Side chains at the interface of a minibinder and a GINS protein

The surface covered by this binder included a hydrophobic stretch of helix, an exposed strand edge leading into a proline-glycine loop, and a patch of leucine and proline rimmed by positive charges. It belongs to the target, a GINS subunit domain-containing protein from Thermoprotei.

Target sequence: MESVMVAMELAKTVIVADALLPVKVLKDVRASLPGRVGDLVLRRGAKLELPLREALPLLRKGLVAVDPSRLYTLQELNKIRWIESRDPQMIQKLDEHFYLKARLTLAHLEKEEGVSGYRLEVAKALIIDIVKLRLQKVVRSVTANPEPNRDFMEKLTWEERALYVKLCDLVNSWYRSMLEFIEEGDVLGGSPA

The starting design was a 63-residue minibinder that met this surface with two helices and a short strand between them.

Starting binder sequence: MNEYREELEKKIEKLLKIYDQEPEVEYPGDSEESKEKAKEGKEEFKKVQRENKEISEERLKNL

This is the structural model for those sequences.
Amino acid sequence: MESVMVAMELAKTVIVADALLPVKVLKDVRASLPGRVGDLVLRRGAKLELPLREALPLLRKGLVAVDPSRLYTLQELNKIRWIESRDPQMIQKLDEHFYLKARLTLAHLEKEEGVSGYRLEVAKALIIDIVKLRLQKVVRSVTANPEPNRDFMEKLTWEERALYVKLCDLVNSWYRSMLEFIEEGDVLGGSPA
Amino acid sequence: MNEYREELEKKIEKLLKIYDQEPEVEYPGDSEESKEKAKEGKEEFKKVQRENKEISEERLKNL
Repeated sequence: MESVMVAMELAKTVIVADALLPVKVLKDVRASLPGRVGDLVLRRGAKLELPLREALPLLRKGLVAVDPSRLYTLQELNKIRWIESRDPQMIQKLDEHFYLKARLTLAHLEKEEGVSGYRLEVAKALIIDIVKLRLQKVVRSVTANPEPNRDFMEKLTWEERALYVKLCDLVNSWYRSMLEFIEEGDVLGGSPA
Repeated sequence: MNEYREELEKKIEKLLKIYDQEPEVEYPGDSEESKEKAKEGKEEFKKVQRENKEISEERLKNL
């Protein structure tokens, strides 16, 4: 139920519609779905990845469930954090939907251990550290050069790309305003621009 | 940056075309229960498609 709720919240964003969700098939179903070549044929017990836009209705009807064996372990999250912490000058490439999978991992741990479980608390702390470390690198990249860099963007999650682009736009706009004032500004009144 | 916005627009337009199409769902068997479940499955896909279409249209306006 909680994993379905997380998936439902995220399915409302355009960008996550094509995110591949690891599922286990609970009941046989065959569907001819828009945007898919051929029929989707699901056999009970099968494990596969489905785009979230296809998986969400199946989750709501109880035909599939999120496959917990494909979520993050604490060891994997700790390794990601460790790599991110070791080099302040380079950002590690993460899957575009890393935070979706991280949120599903937290939902799974909460289901197994409850809201105060040790593994849940450790996973939250690791993910928050990852967010903070990567935020510093995004901001550093923007201040070093506010022109968006494609290679840097390819290493970011979609959430981080959205932030990066907005920060670049904001910093560039601010800088242009400052240059216009410094070069042409009239301190005591307006002059034609 | 214009490439980023253009790529996002293309993704949204593709999704809008997908959300306008009719899904079909089947369950194994010829029972009345299987037929009713197929109707319910189709309606759930249509509901999700309608919800996602509204979000996609709003996002396109805000590009």

All structures and outcomes here were predicted computationally, and none was tested by experiment. Each mutant was built from the best design so far, called the reference, and compared with it. Substitutions always refer to the binder.

1. Think of R5H/E26D as a predicted downgrade to binding. Binder R5 had formed a salt bridge with target D169, while binder E26 had rested against target R30 and hydrogen-bonded to it, backbone to backbone. The mutant could not be placed reliably on the target. Shorter side chains and histidine's weaker charge may have undermined those contacts. The starting design remained the reference.

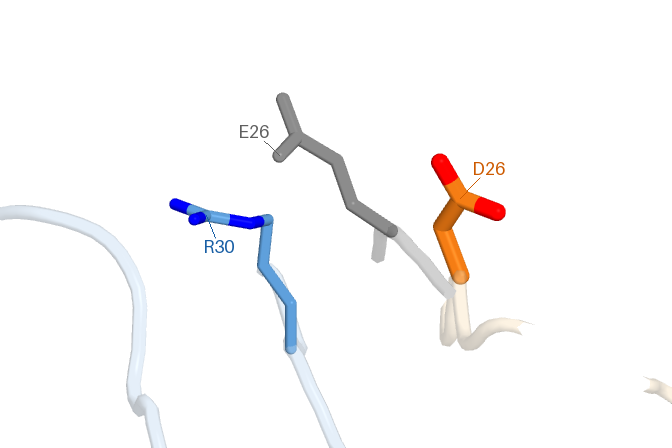
E26D beside target R30, with the old side chain in gray, the new one in orange and the target in blue. Only one of the repeated predictions is pictured each time, with dashes for its possible hydrogen bonds; only those that persist from model to model count as bonds in the text.

2. As far as predicted binding went, Y4F/L16F/P28D was detrimental, and it was dropped. Binder Y4 had touched target M153 and V165, binder L16 had no consistent partner, and binder P28 had lain against target D28. No dependable complex emerged. One possible reason is that a rigid loop proline became an acid facing another acid.

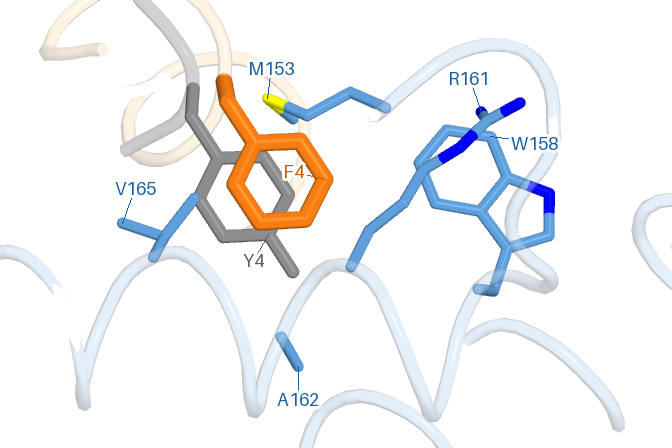
Y4F with target M153, W158, R161, A162 and V165.

3. Introducing Y4F/R59I increased the binder's predicted affinity, making this mutant the reference. In the first helix, F4 met target A162 in place of M153 and V165. In the second, I59 kept the arginine's contact with target V14 and added L10. Binder Y27 also reached target V29. Isoleucine plausibly suited its nonpolar neighbors better than arginine had, although neither substitution was tested alone.

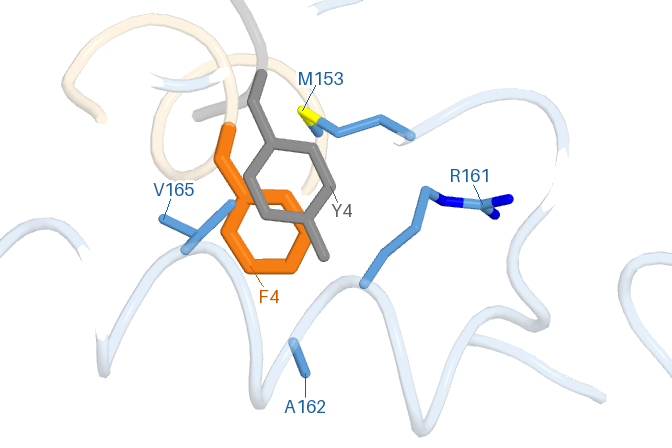
Y4F with target M153, R161, A162 and V165.

4. Think of V25M/G41F/V48I as an upgrade to modelled binding, and as the next reference. Binder G41, in the second helix, had made no lasting contact, whereas F41 nestled among target L33, P57, L58, K61 and L63. On the binder's strand, M25 firmed up glancing contacts with target V29 and A31. Binder I48 kept target P57 and R60 but lost L56. Burying more nonpolar surface probably outweighed losses such as the salt bridge from binder E40 to target K61, though the credit belongs to the set.

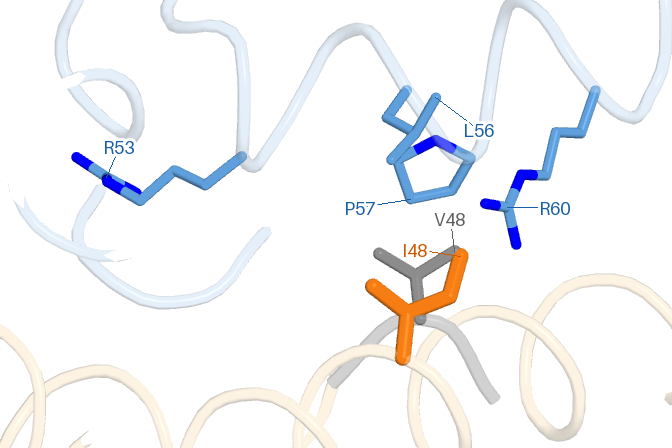
V48I with target R53, L56, P57 and R60.

5. For computed binding, F45A/E51H was beneficial, and it was carried forward. Binder F45 had covered target L33, P34 and P57, while A45 touched only P57. Position 51 had no steady partner before or after. Elsewhere, binder M25 reached target L63, binder I48 regained target L56, and binder E26 formed a salt bridge with target R30. With F41 a helical turn away, removing a second ring may have let the binder settle.

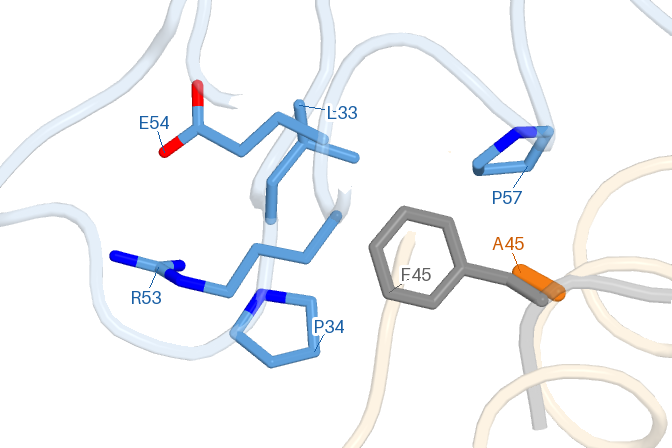
F45A with target L33, P34, R53, E54 and P57.

6. Introducing I48Y/I59A decreased the expected affinity, so the reference stayed. Binder Y48 retained target L56 and P57 but exchanged R60 for R53. Binder A59 still touched target L10 but no longer reached V14. Alanine may have been too small for that hydrophobic patch, or tyrosine an awkward fit at its own site.

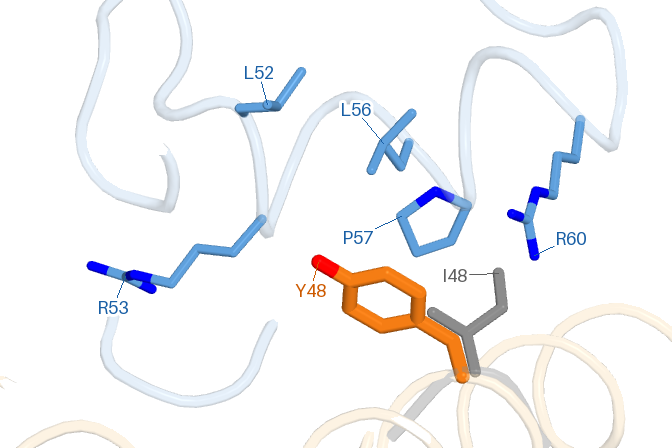
I48Y with target L52, R53, L56, P57 and R60.

7. Think of M1Y/F4V/I48Y as a large downgrade to predicted binding. At the binder's N-terminus, Y1 leaned on target V165, which methionine had only grazed. However, binder V4 lost the ring's contact with target A162, and binder Y48 again lacked the contact with target R60. The new terminal contact apparently could not make up for the rest, and the mutant was discarded.

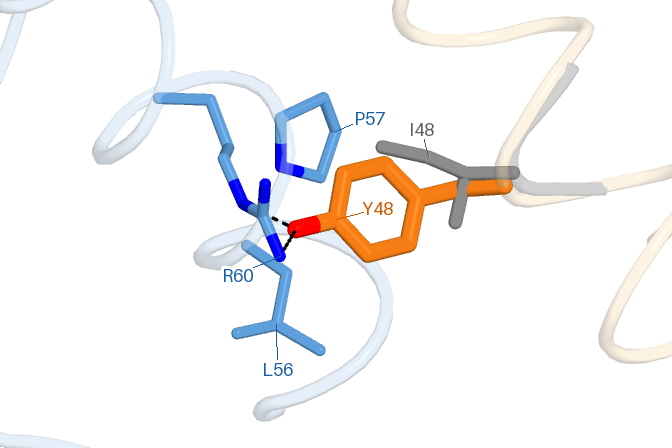
I48Y with target L56, P57 and R60.

8. As far as modelled binding went, E40D/F41M was strongly detrimental and was not kept. Binder D40 gained a salt bridge with target K61, and M41 held most of the phenylalanine's contacts but lost target L33. Binder M25 also came away from target V29 and L63. A flexible methionine may have filled this patch less well than a flat ring, at a cost the salt bridge did not cover.

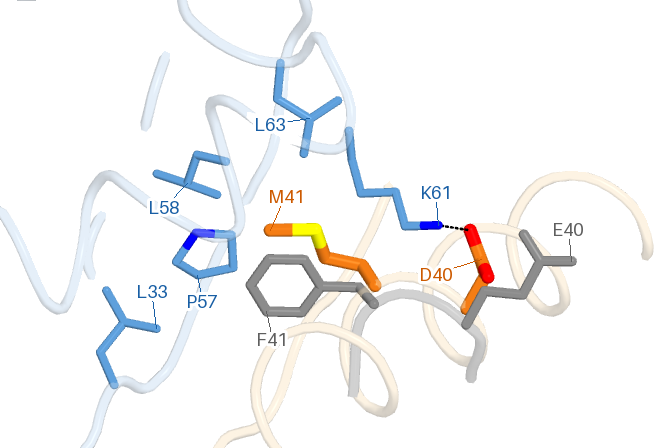
F41M and E40D with target L33, P57, L58, K61 and L63.

9. Introducing M1W/I18T/M25D sharply decreased predicted affinity, leaving the reference in place. Binder M1 had been marginal, but I18 had rested on target P34, G35 and R53, and binder M25 on target V29, A31 and L63. The mutant had no trustworthy bound structure. Turning those hydrophobic side chains polar was a likely cause, since burying an aspartate against nonpolar groups is costly.

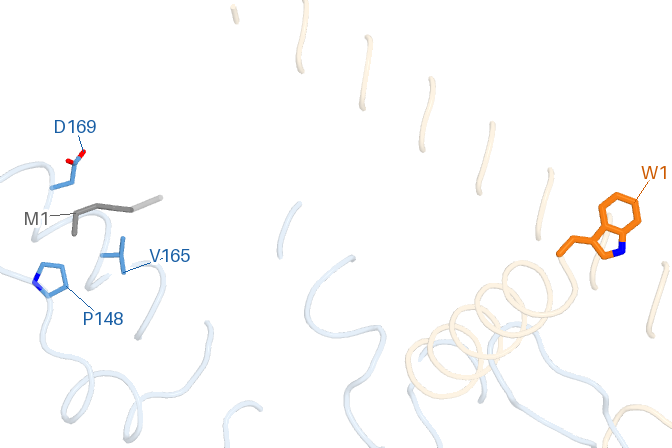
M1W, laid onto the earlier design's pose, with target P148, V165 and D169.

10. Think of E24D/I48V/Q49M as a major downgrade to computed binding, and it too was dropped. Binder D24 preserved the backbone hydrogen bond to target S32, and binder M49 touched target P34 as glutamine had. The smaller V48 lost target P57, and binder F41 lost target K61, while binder F4 gained target W158, R161 and V165. These modest shifts did not readily explain so large a fall.

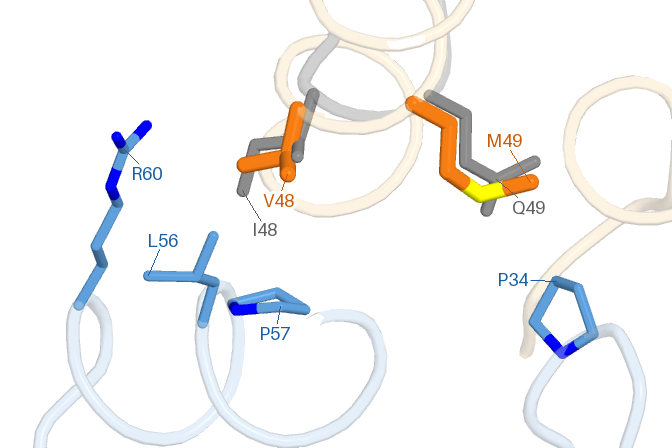
I48V and Q49M with target P34, L56, P57 and R60.

11. For predicted binding, F41D/E58N was highly detrimental, and the reference stood. Binder E58 had only brushed target L10, whereas F41 had occupied the patch around target L33, L58 and L63. The mutant found no convincing position on the target. Replacing the ring with a small, charged group among leucines seems the likelier cause.

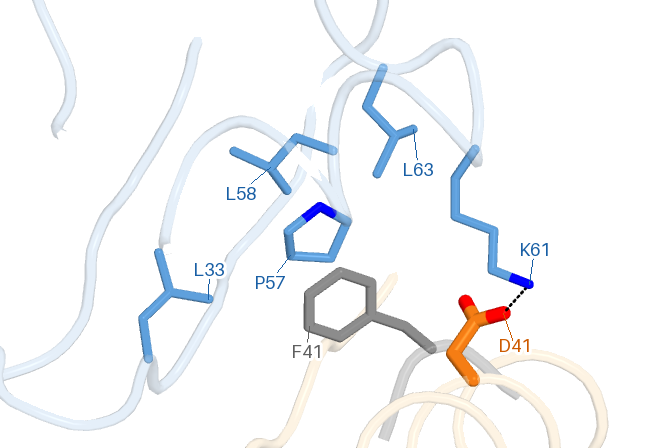
F41D with target L33, P57, L58, K61 and L63.

12. Introducing E40Q/E58Q left the expected affinity about unchanged, and the reference was retained. Binder Q40 skimmed target K61 just as glutamate had, while binder Q58 made fuller contact with target L10. This suggests that these negative charges on the second helix contributed little overall.

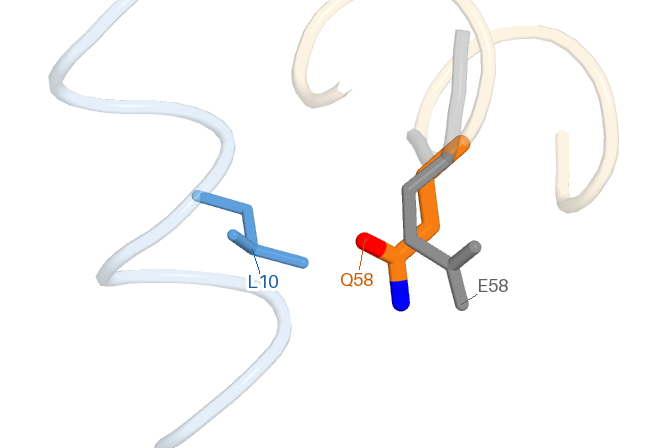
E58Q beside target L10.

13. Think of K14T/A45R as a steep downgrade to modelled binding, with neither substitution kept. Binder K14 had made only slight contact with target D18, and binder A45 had sat against target P57. The mutant's placement was uncertain. A long arginine may have crowded the space beside binder F41 while bringing positive charge toward an already basic target helix.

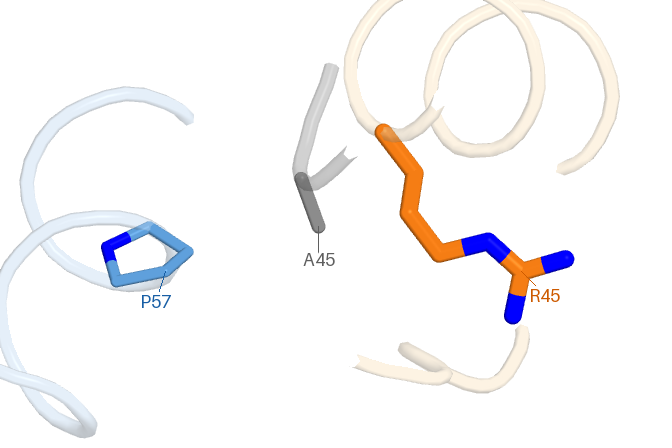
A45R beside target P57.

14. As far as computed binding went, L8R/L15F was severely detrimental and was set aside. Both leucines in the binder's first helix had pressed on target V14, with L8 also meeting target I15 and L15 meeting target A17. No reliable complex was obtained. A charge at one site and a bulkier ring at the other plausibly disrupted this close hydrophobic fit.

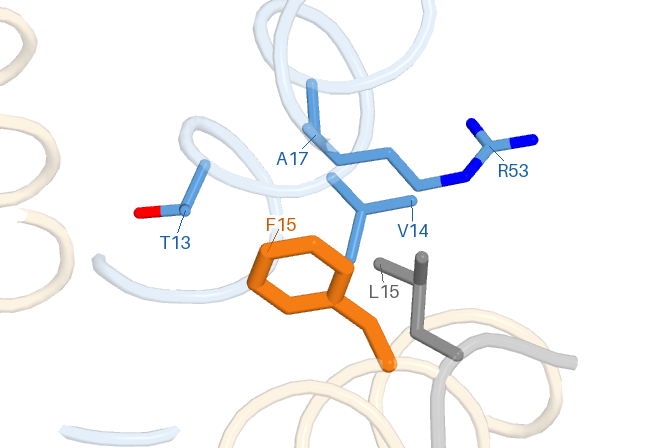
L15F with target T13, V14, A17 and R53.

15. Introducing L15V/Y27F/I59V decreased predicted affinity, so the reference held. Binder V15 scarcely reached target V14 and A17, and binder V59 kept target L10 but traded V14 for A11. Binder F27 preserved the tyrosine's contacts with target V29 and L63. Both valines thus loosened the packing around target V14, a reasonable explanation for the decline.

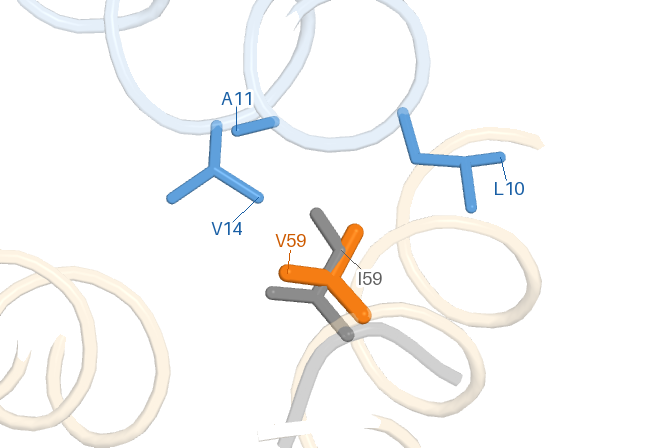
I59V with target L10, A11 and V14.

16. Think of E9K/H51E as a downgrade to expected binding, and it was not adopted. Binder position 9 had no regular target contact in either form, and the restored E51 only grazed target R60. Binder F4 even gained contacts with target W158, R161 and V165. The contacts did not explain this outcome.

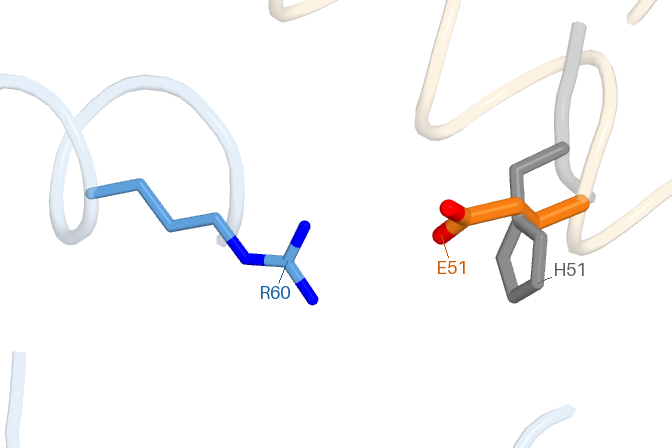
H51E beside target R60.

17. For modelled binding, P23H/E44T was very detrimental, and the reference was unchanged. Binder P23, just before the strand, had lain against target P34. Binder E44 had formed a salt bridge with target R60 and touched K61. The mutant could not be positioned with confidence. Losing proline may have loosened the loop, and threonine could not have supplied glutamate's charge.

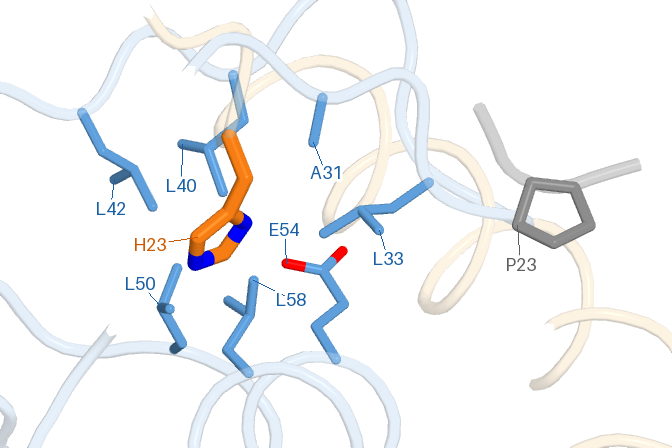
P23H, laid onto the earlier design's pose, with target A31, L33, L40, L42, L50, E54 and L58.

18. Introducing P23Y/F41L/A45Y greatly decreased computed affinity, and the mutant was rejected. It removed the proline beside target P34, shrank the side chain in the target's leucine patch, and put a large ring where alanine had met target P57. With no credible bound structure, the effects could not be separated, but added bulk at binder position 45 did not rescue the combination.

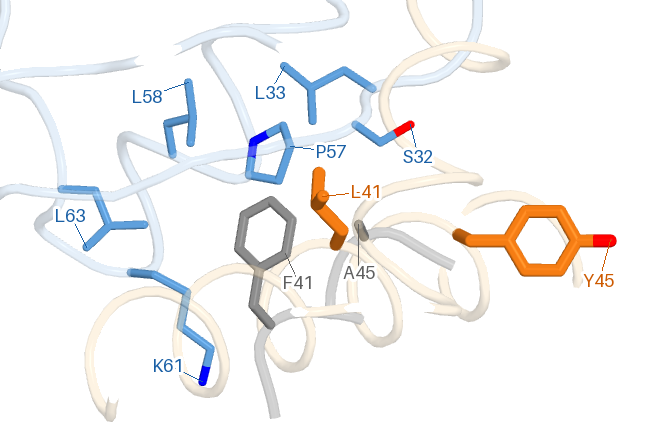
F41L and A45Y with target S32, L33, P57, L58, K61 and L63.

The best design overall was mutant 5, which carried Y4F/V25M/G41F/F45A/V48I/E51H/R59I relative to the start. It was predicted to bind far better than the starting design, and its interface was modelled with confidence.

Final binder sequence: MNEFREELEKKIEKLLKIYDQEPEMEYPGDSEESKEKAKEFKEEAKKIQRHNKEISEEILKNL

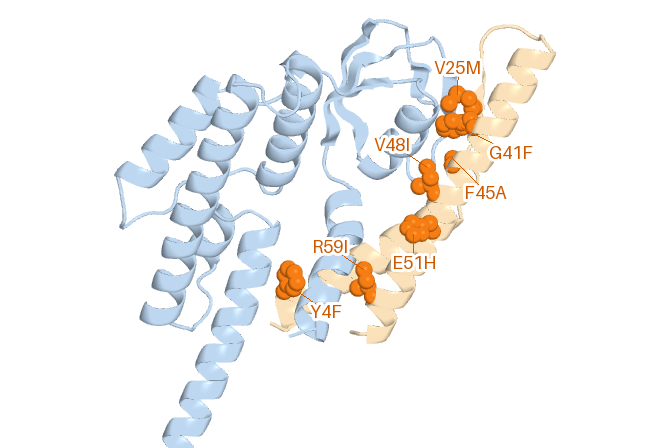
The whole final complex, with the target in pale blue, the binder in pale orange and side chains that differ from the start as orange spheres.

For this target, the predictions favored well-fitted hydrophobic side chains. The patch formed by target L33, P57, L58 and L63 was best served by phenylalanine at binder position 41, accompanied by a small alanine at 45 and isoleucine at 48. Around target V14, they favored binder L8, I12, L15 and I59, aliphatic side chains long enough to reach the surface. Binder F4 added an aromatic contact with target A162.

Along the target's strand edge, the favored design paired the backbones of binder E24 and E26 with target S32 and R30, while binder M25 and Y27 covered target V29 and L63. Binder I18, Q21, P23 and Q49 surrounded target P34. Glutamates at binder positions 3, 26 and 44 formed salt bridges with target R150, R30 and R60, respectively.

Because substitutions came in groups, lessons about single positions remain inferences. With that caution, the predictions argued against charges at binder positions 8, 25 and 41, smaller side chains at 15 and 59, bulk at 45, and either tyrosine or valine at 48. They favored keeping the ring at 41 and the close nonpolar fit around it over adding a salt bridge at the rim.